# Side-chain swaps in a nanobody designed against an AbiEi antitoxin domain protein

The starting design is a 123-residue nanobody (VHH) for which modelling finds no reliable placement on its target, an AbiEi antitoxin C-terminal domain-containing protein from the Microgenomates group.

Target sequence, possibly a single domain of the protein: MENDLILQLYKKPETVFSIHEISQIFPSISLESLRDRLYYFTKAGKIKHPHHGIYTKETYSPLELANKIYTPSYISLETVLSLGGMVFQHYERIFAVSYLTRSITVEEAKIQYRRIRKDILTNMEGIEPKTGHFIASLERAFLDAVYIYKNYHFDNLSVLNWEKTHEIMEIYKSAILEKRVDWYYKQFKEDYNEH

Starting nanobody: QVQLVESGGALVQPGGSLRLSCAASGFTPGIASMRWYRQAPGKEREWVAGILVKNGITSYEDSVKGRFTISRDDARNTVYLQMNSLKPEDTAVYYCAAVSLEELPNVGILFYWGQGTQVTVSS

Predicted structure:
């Protein structure tokens, strides 16, 4: 009986759960009873409760954590730029795009959220669903960075798919973004075609 | 058990050459990129060179362009840094780093670091 909740959560591939998600997994348990059980399991060390309304396995993905604390959100910016090889500097911080700008620390996870316009935020073009989180493609992350940061230095523009970038760019509906992207495209042509 | 092991660091004279190696093991399903960083005493760790595994695209920090060459041996899962025309300012601990192709189950760790190898350029 008491093992059913913990067992079912640990069988799932995800590592971070909101209280709302857990209630959907166990619809026959009242929210009040669910909170009491989760409190007990937290005190017994079977799960973690590192943030209000957020429960985790003992070992958990900070990418999932970032996606669950503020919703909607997706992993983007320096996190994706570094993974894709456009930015080589190492960052401990996880970067996400959402409806607000905020820096938080939850246990060892350092997370930076950056606000973007709602119609961009909710458009899934160039956003990939993963186990427990959403993550931008390299091209989407580049566009987010150029849109949000305005002036940004990229270490390596050669990994970017410019055709895909121009396709995704249309969702931003921003002539200013188009001008900035064109400037980076010219820098790419100068830096990687000159010699 | 992901592991990166650097080797090849040494004392060399200005104008000399050196080849660093970094052997990677335990990456499943694989590695997205391999990179070299360096840290001089009292300075922050800085990127030196990188290679994307899938297509072999390389990139270099400006001060090492034309002097350093990164390459990879796919069969041995090893990356190399050939350093030519070495200068005293290249003196640092050199770190190999790898970006995992996919996150490990339930962990979410993407960057992995070696222990470092010392390069000293001194007359």
């Amino acid at each position: 009986m008491e093992n059913d909740l913990i067992l079912q959560l640990y069988k799932k591939p995800e590592t971070v759960f909101s209280i709302h998600e857990i209630s959907q997994i166990f619809p026959s348990i009242s929210l009040e009873s669910l909170r009491d059980r989760l409190y007990y399991f937290t005190k017994a060390g079977k799960i973690k409760h590192p943030h209000h309304g957020i429960y985790t396995k003992e070992t958990y993905s900070p990418l999932e954590l970032a996606n669950k604390i503020y919703t909607p959100s997706y992993i983007s910016l320096e996190t994706v730029l570094s993974l894709g090889g456009m930015v080589f500097q190492h960052y401990e911080r996880i970067f996400a795009v959402s409806y607000l700008t905020r820096s938080i620390t939850v246990e060892e996870a350092k997370i930076q959220y950056r606000r973007i316009r709602k119609d961009i935020l909710t458009n899934m073009e160039g956003i990939e669903p993963k186990t427990g989180h959403f993550i931008a493609s390299l091209e989407r992350a580049f566009l987010d960075a150029v849109y949000i940061y305005k002036n940004y230095h990229f270490d390596n523009l050669s990994v970017l798919n410019w055709e895909k970038t121009h396709e995704i760019m249309e969702i931003y509906k921003s002539a200013i973004l188009e001008k900035r992207v064109d400037w980076y495209y010219k820098q790419f042509k100068e830096d990687y075609n000159e010699h | 058990q992901v592991q990166l092991v650097e080797s090849g660091g040494a004392l060399v004279q200005p104008g000399g050459s050196l080849r660093l190696s970094c052997a990677a093991s335990g990456f499943t399903p694989g590695i997205a990129s391999m990179r070299w960083y360096r840290q001089a005493p009292g300075k922050e760790r800085e990127w030196v060179a990188g290679i994307l595994v899938k297509n072999g695209i390389t990139s270099y920090e400006d001060s090492v362009k034309g002097r350093f060459t990164i390459s990879r041996d796919d069969a041995r899962n090893t990356v190399y840094l050939q350093m030519n025309s070495l200068k005293p300012e290249d003196t640092a601990v050199y770190y190999c780093a790898a970006v995992s192709l996919e996150e490990l189950p339930n962990v979410g760790i993407l960057f992995y670091w070696g222990q470092g190898t010392q390069v000293t350029v001194s007359s």

All structures and binding changes described here are computed, and none is confirmed by measurement. Residues are numbered sequentially along each chain, without an antibody numbering scheme. Each mutant is built on, and compared with, the best design so far, called the current lead.

## p.Glu103Met

Here p.Glu103Met lowers predicted binding, and the starting design stays. The swap replaces a CDR3 carboxylate with a flexible hydrophobic side chain. Neither version is placed reliably on the target, so contacts cannot explain the difference.

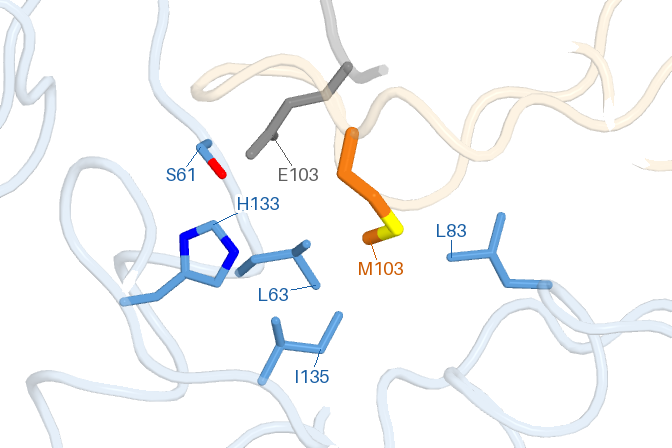
The p.Glu103Met swap, with the old side chain in gray, the new one in orange and target residues, including Leu63, Leu83 and His133, in blue. These views use one predicted model apiece and draw its polar contacts as dashes; the text follows the consensus of the predictions, so the two can differ.

## p.Gly50Ala

The modelled interaction between the target and the p.Gly50Ala variant benefits greatly, and this mutant becomes the current lead. The nanobody now adopts a defined pose, with Ala50 of CDR2 against target Phe88. The added methyl group plausibly gives the aromatic ring a nonpolar seat that glycine lacks, and it may also steady the local backbone.

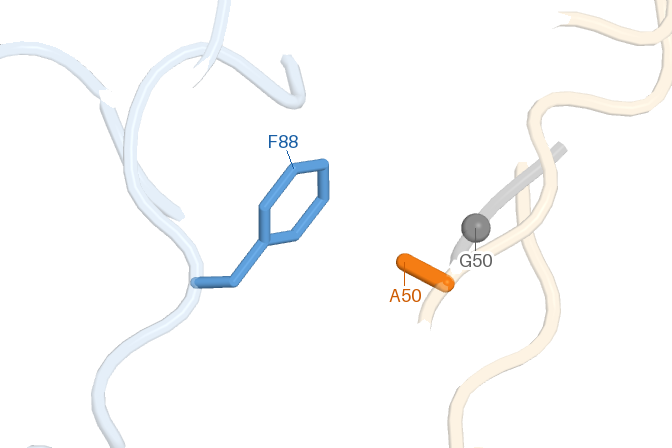
The p.Gly50Ala swap beside target Phe88.

## p.Arg35Lys/p.Ile109Tyr

With p.Arg35Lys/p.Ile109Tyr in place, the target is predicted to be engaged far worse than by the current lead. In the lead, Arg35 of CDR1 hydrogen-bonds to the backbone of target Ser82 and lies against target Phe88, while Ile109 of CDR3 rests on target Thr79 and Leu83. The mutant has no dependable pose and is discarded. Loss of the flat guanidinium group or the added bulk of tyrosine could be responsible.

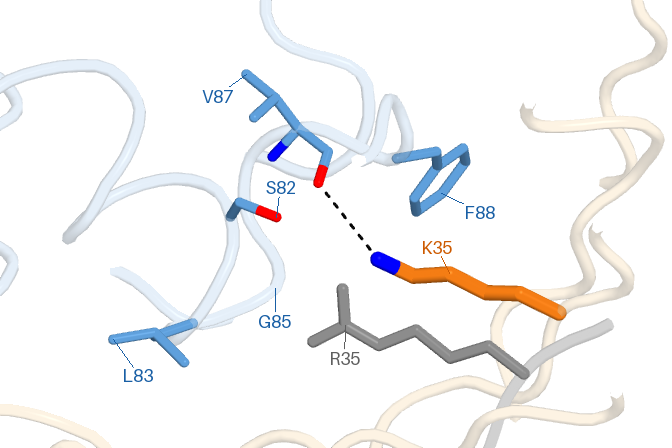
The p.Arg35Lys swap with target Ser82, Leu83 and Phe88.

## p.Glu103Gln/p.Gly108Lys

Under p.Glu103Gln/p.Gly108Lys, computed binding to the target is worse, and neither CDR3 swap is kept. Binder Glu103 only grazes target Leu63 and His133, whereas Gln103 settles against that leucine. Binder Gly108 skims target Ser61 and Leu63, and Lys108 makes similarly faint contact with target Pro62 and Glu108.

The pose shifts: binder Arg35 and Ser59 gain hydrogen bonds to target Ser82 and Asn156, respectively, and binder Leu101 meets target Leu83. However, binder Leu52 leaves target Phe88, a loss that may outweigh the gains.

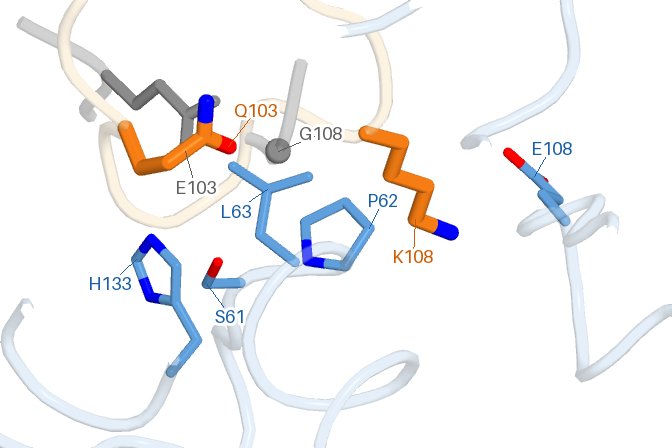
The p.Glu103Gln/p.Gly108Lys swaps near target Pro62, Leu63 and Glu108, with the old binder superposed on the new pose.

## p.Glu102Ala/p.Ile109Leu

The model indicates that p.Glu102Ala/p.Ile109Leu weakens the interface, so the lead is unchanged. CDR3 position 102 makes no persistent contact as glutamate or alanine. Binder Leu109 lacks the packing that isoleucine makes with target Thr79 and Leu83, which may contribute, although the swaps are not separated. A new backbone hydrogen bond between binder Arg45 and target Gln89, and a salt bridge between binder Glu103 and target Lys130, do not compensate.

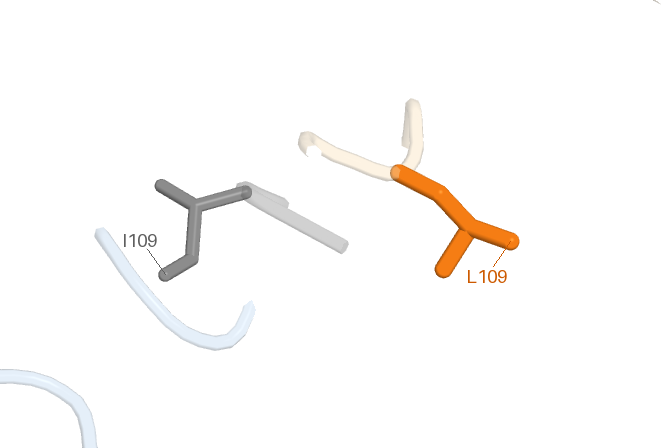
The p.Ile109Leu swap, with the old binder superposed on the new pose and no target residue near enough to draw.

## p.Arg35Gly

For p.Arg35Gly, the predicted binding verdict is strongly unfavorable, and arginine stays. Glycine removes the side chain that reaches both the backbone of target Ser82 and the ring of target Phe88. The nanobody loses its defined placement, suggesting that this arginine anchors the complex.

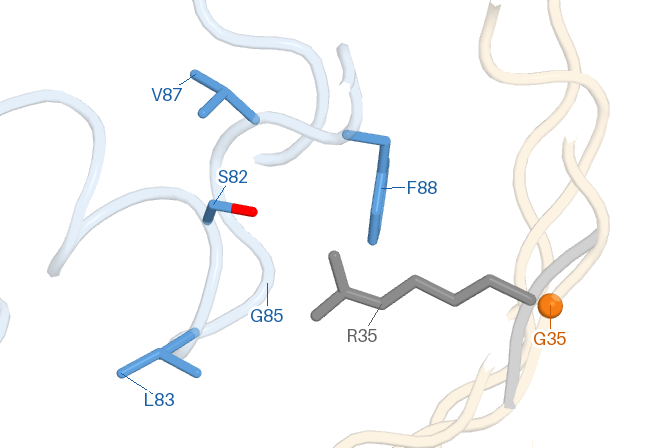
The p.Arg35Gly variant overlaid on the earlier pose, with target Ser82, Leu83 and Phe88.

## p.Ala50Ser/p.Ser59Tyr

Here p.Ala50Ser/p.Ser59Tyr sharply lowers expected binding, and both swaps are dropped. Both CDR2 residues contact target Phe88 in the lead, whereas the mutant cannot be placed reliably. Serine may bring an unwelcome hydroxyl next to the ring, or tyrosine may crowd it; their contributions are unresolved.

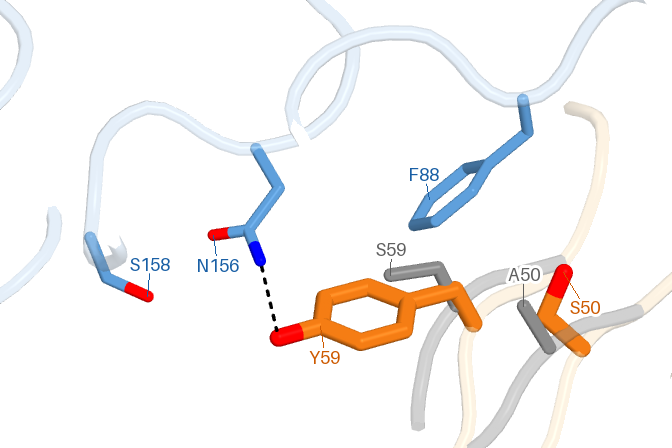
The p.Ala50Ser/p.Ser59Tyr swaps with target Phe88, Asn156 and Ser158.

## p.Ala32Asp/p.Ile57Phe

The computed interaction between the target and the p.Ala32Asp/p.Ile57Phe variant benefits, and both swaps enter the current lead. Ile57 of CDR2 merely brushes target Ser158, whereas Phe57 lies against target Phe88 and Asn156. The pose shifts, and binder Leu101 comes to rest on target Leu83.

CDR1 position 32 has no lasting contact before or after. The new aromatic pairing is therefore the more evident explanation, but an indirect effect of the aspartate cannot be excluded.

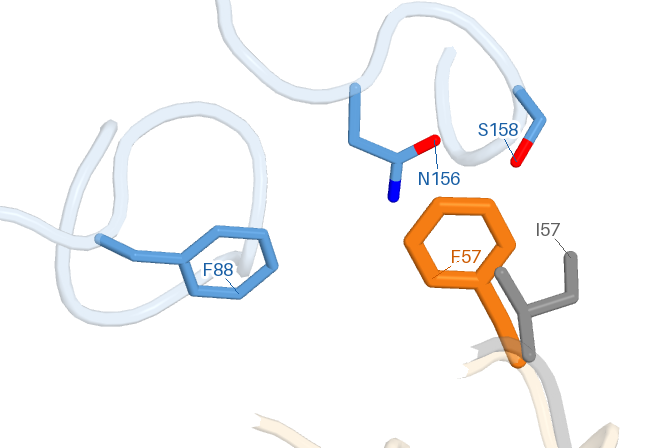
The p.Ile57Phe swap with target Phe88, Asn156 and Ser158.

## p.Val99Leu

With p.Val99Leu in place, modelled engagement of the target is far worse than with the current lead, which keeps valine. Both side chains at this CDR3 position contact target Leu83, and binder Phe111 even gains contact with target His90. The contacts thus do not explain the drop, though the longer leucine may fit the available space poorly.

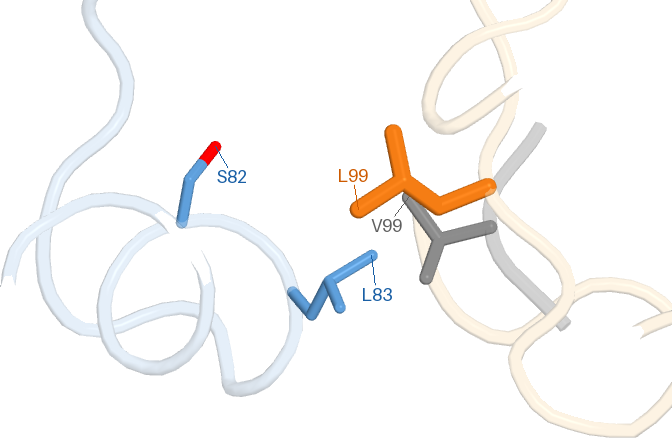
The p.Val99Leu swap beside target Ser82 and Leu83.

## p.Val99Trp

Under p.Val99Trp, predicted binding is far worse, and the swap is rejected. Where binder Val99 sits against target Leu83, introducing an indole leaves no dependable pose. Leucine and tryptophan are both hydrophobic and larger than valine, which suggests that size is limiting here.

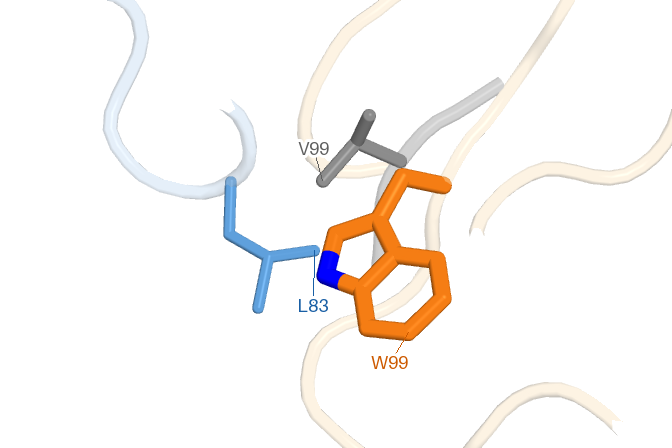
The p.Val99Trp swap beside target Leu83.

## p.Arg35Lys

According to the model, p.Arg35Lys alone greatly weakens the interface, so the lead stands. The defined pose, in which binder Arg35 bridges target Ser82 and Phe88, disappears without any accompanying swap at position 109. Positive charge appears insufficient: lysine is shorter and lacks the planar group that can donate hydrogen bonds while lying against a ring.

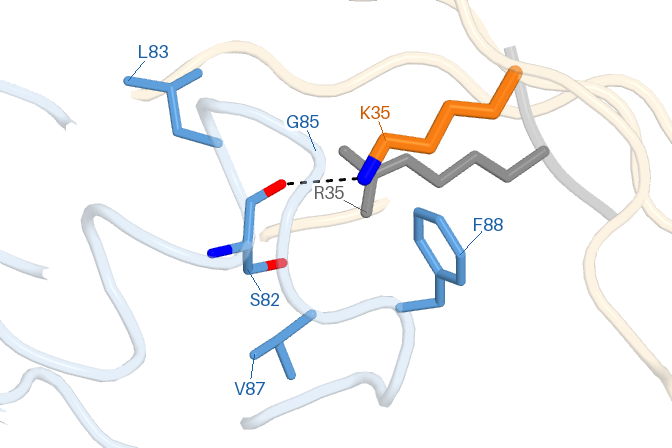
The single p.Arg35Lys swap with target Ser82, Gly85 and Phe88.

## p.Ser59Arg/p.Val107Gln

For p.Ser59Arg/p.Val107Gln, the computed binding verdict is strongly unfavorable, and neither swap is retained. Binder Arg59 contacts target Phe88 as serine does, and CDR3 position 107 only grazes target Ser61 in either form. Binder Phe57, however, loses its contact with target Phe88. The long arginine may displace this neighbor, consistent with the earlier tyrosine mutant, although neither mutant isolates position 59.

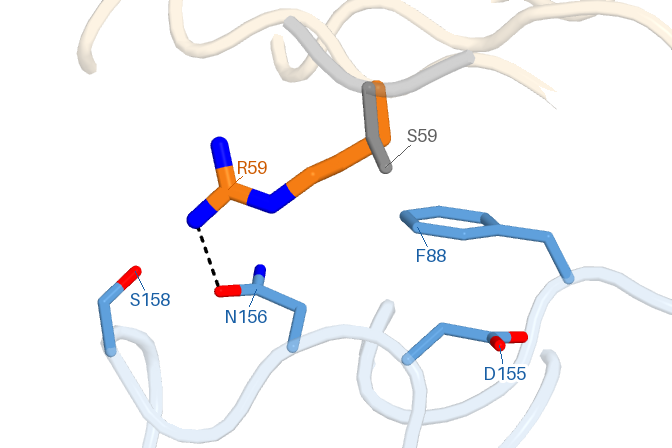
The p.Ser59Arg swap with target Phe88, Asp155 and Asn156.

## p.Phe57Tyr/p.Gly108Phe

Here p.Phe57Tyr/p.Gly108Phe lowers predicted binding, and the lead is unchanged. Binder Tyr57 preserves the packing with target Phe88 and Asn156 and adds a hydrogen bond to the backbone of target Asp155. Binder Tyr37 gains contact with target Gln89, and binder Glu103 forms a salt bridge with target Lys130.

Binder Phe108 finds no stable partner, whereas glycine lightly touches target Ser61 and Leu63. These contacts do not readily explain the decline; CDR3 may need glycine's flexibility, or the tyrosine hydroxyl may be costly to bury.

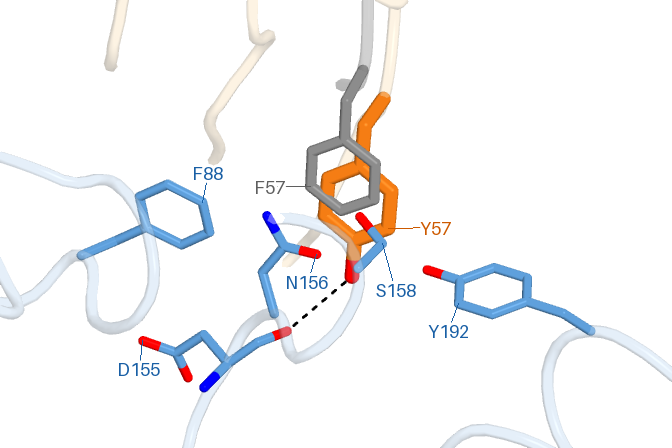
The p.Phe57Tyr swap with target Phe88, Asp155, Asn156 and Tyr192.

## p.Arg35His/p.Leu101Ile

The modelled interaction between the target and the p.Arg35His/p.Leu101Ile variant suffers severely, and the pair is discarded. In the lead, binder Arg35 holds target Ser82 and Phe88 and binder Leu101 contacts target Leu83; the mutant has no reliable placement. Histidine probably lacks arginine's reach, in line with the lysine and glycine results, though altered branching at position 101 may also contribute.

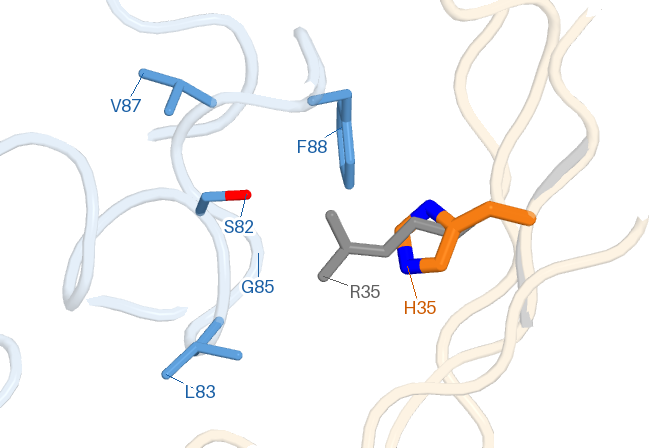
The p.Arg35His swap overlaid on the earlier pose, with target Ser82, Leu83 and Phe88.

## p.Asn106Thr/p.Ile109Leu

With p.Asn106Thr/p.Ile109Leu in place, the target is predicted to be engaged better than by the current lead, and both swaps are kept. In the outgoing lead, neither Asn106 nor Ile109 of CDR3 holds a persistent contact. Binder Thr106 now lies along target Thr59, Tyr60 and Ser61, and binder Leu109 meets target Glu92. Binder Leu104 and Leu110 also gain packing with target Leu83 and Ile94, respectively.

These gains suggest that the loop as a whole seats more closely. Neither swap can take sole credit, and p.Ile109Leu also occurs in an unfavorable pair on an earlier lead.

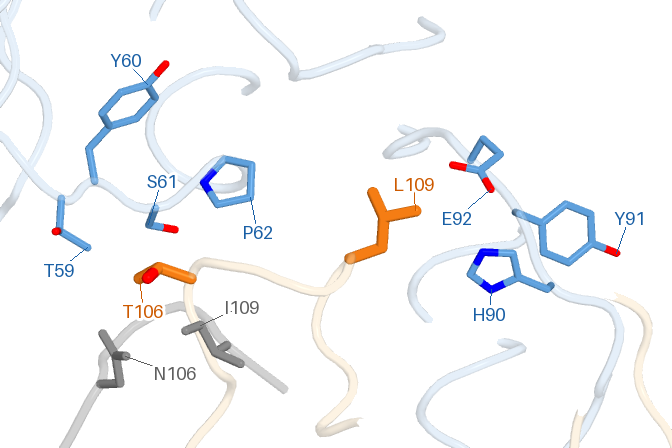
The p.Asn106Thr/p.Ile109Leu swaps near target Thr59, Tyr60, Ser61 and Glu92, with the old binder superposed on the new pose.

## p.Ala32Asp/p.Gly50Ala/p.Ile57Phe/p.Asn106Thr/p.Ile109Leu

The best design overall carries these five swaps, has a confidently modelled interface and is predicted to bind far better than the starting nanobody.

Final nanobody: QVQLVESGGALVQPGGSLRLSCAASGFTPGIDSMRWYRQAPGKEREWVAAILVKNGFTSYEDSVKGRFTISRDDARNTVYLQMNSLKPEDTAVYYCAAVSLEELPTVGLLFYWGQGTQVTVSS

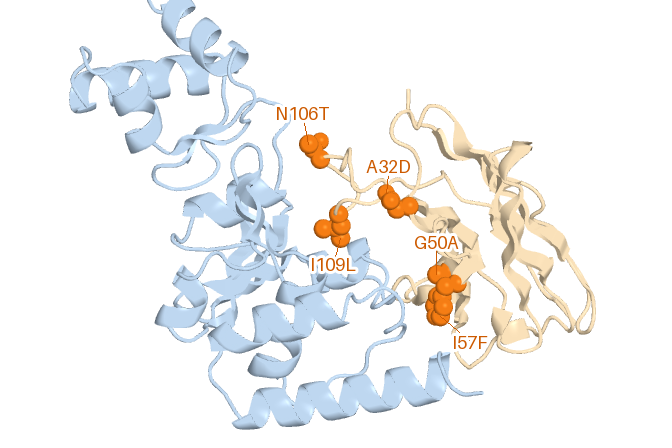
The final complex, with the target in pale blue, the binder in pale orange and side chains that differ from the start as orange spheres.

## What the predictions favor against this target

The predictions favor a binder that surrounds target Phe88 and covers target Leu83. Around the phenylalanine, small binder residues Ala50 and Ser59 accompany the larger Trp47, Leu52 and Phe57. Binder Arg35 touches the same ring while hydrogen-bonding to the backbone of target Ser82. Framework Tyr37 hydrogen-bonds to the backbone of target Phe88 and, with framework Trp113, contacts target His90.

Over target Leu83, the predictions favor a hydrophobic CDR3 surface of compact Val99 with Leu101, Leu104, Leu110 and Phe111. Binder Thr106 and Leu109, favored as a pair, extend the interface onto neighboring target loops.

The predictions argue against lysine, histidine or glycine at binder position 35, glycine at position 50 and larger side chains at position 99. Paired swaps suggest, less certainly, avoiding polarity at position 50 and bulk at positions 59 and 108. Extra hydrogen bonds or salt bridges do not by themselves ensure better predicted binding, and both mutants that keep a defined pose but lose a contact with target Phe88 fare worse.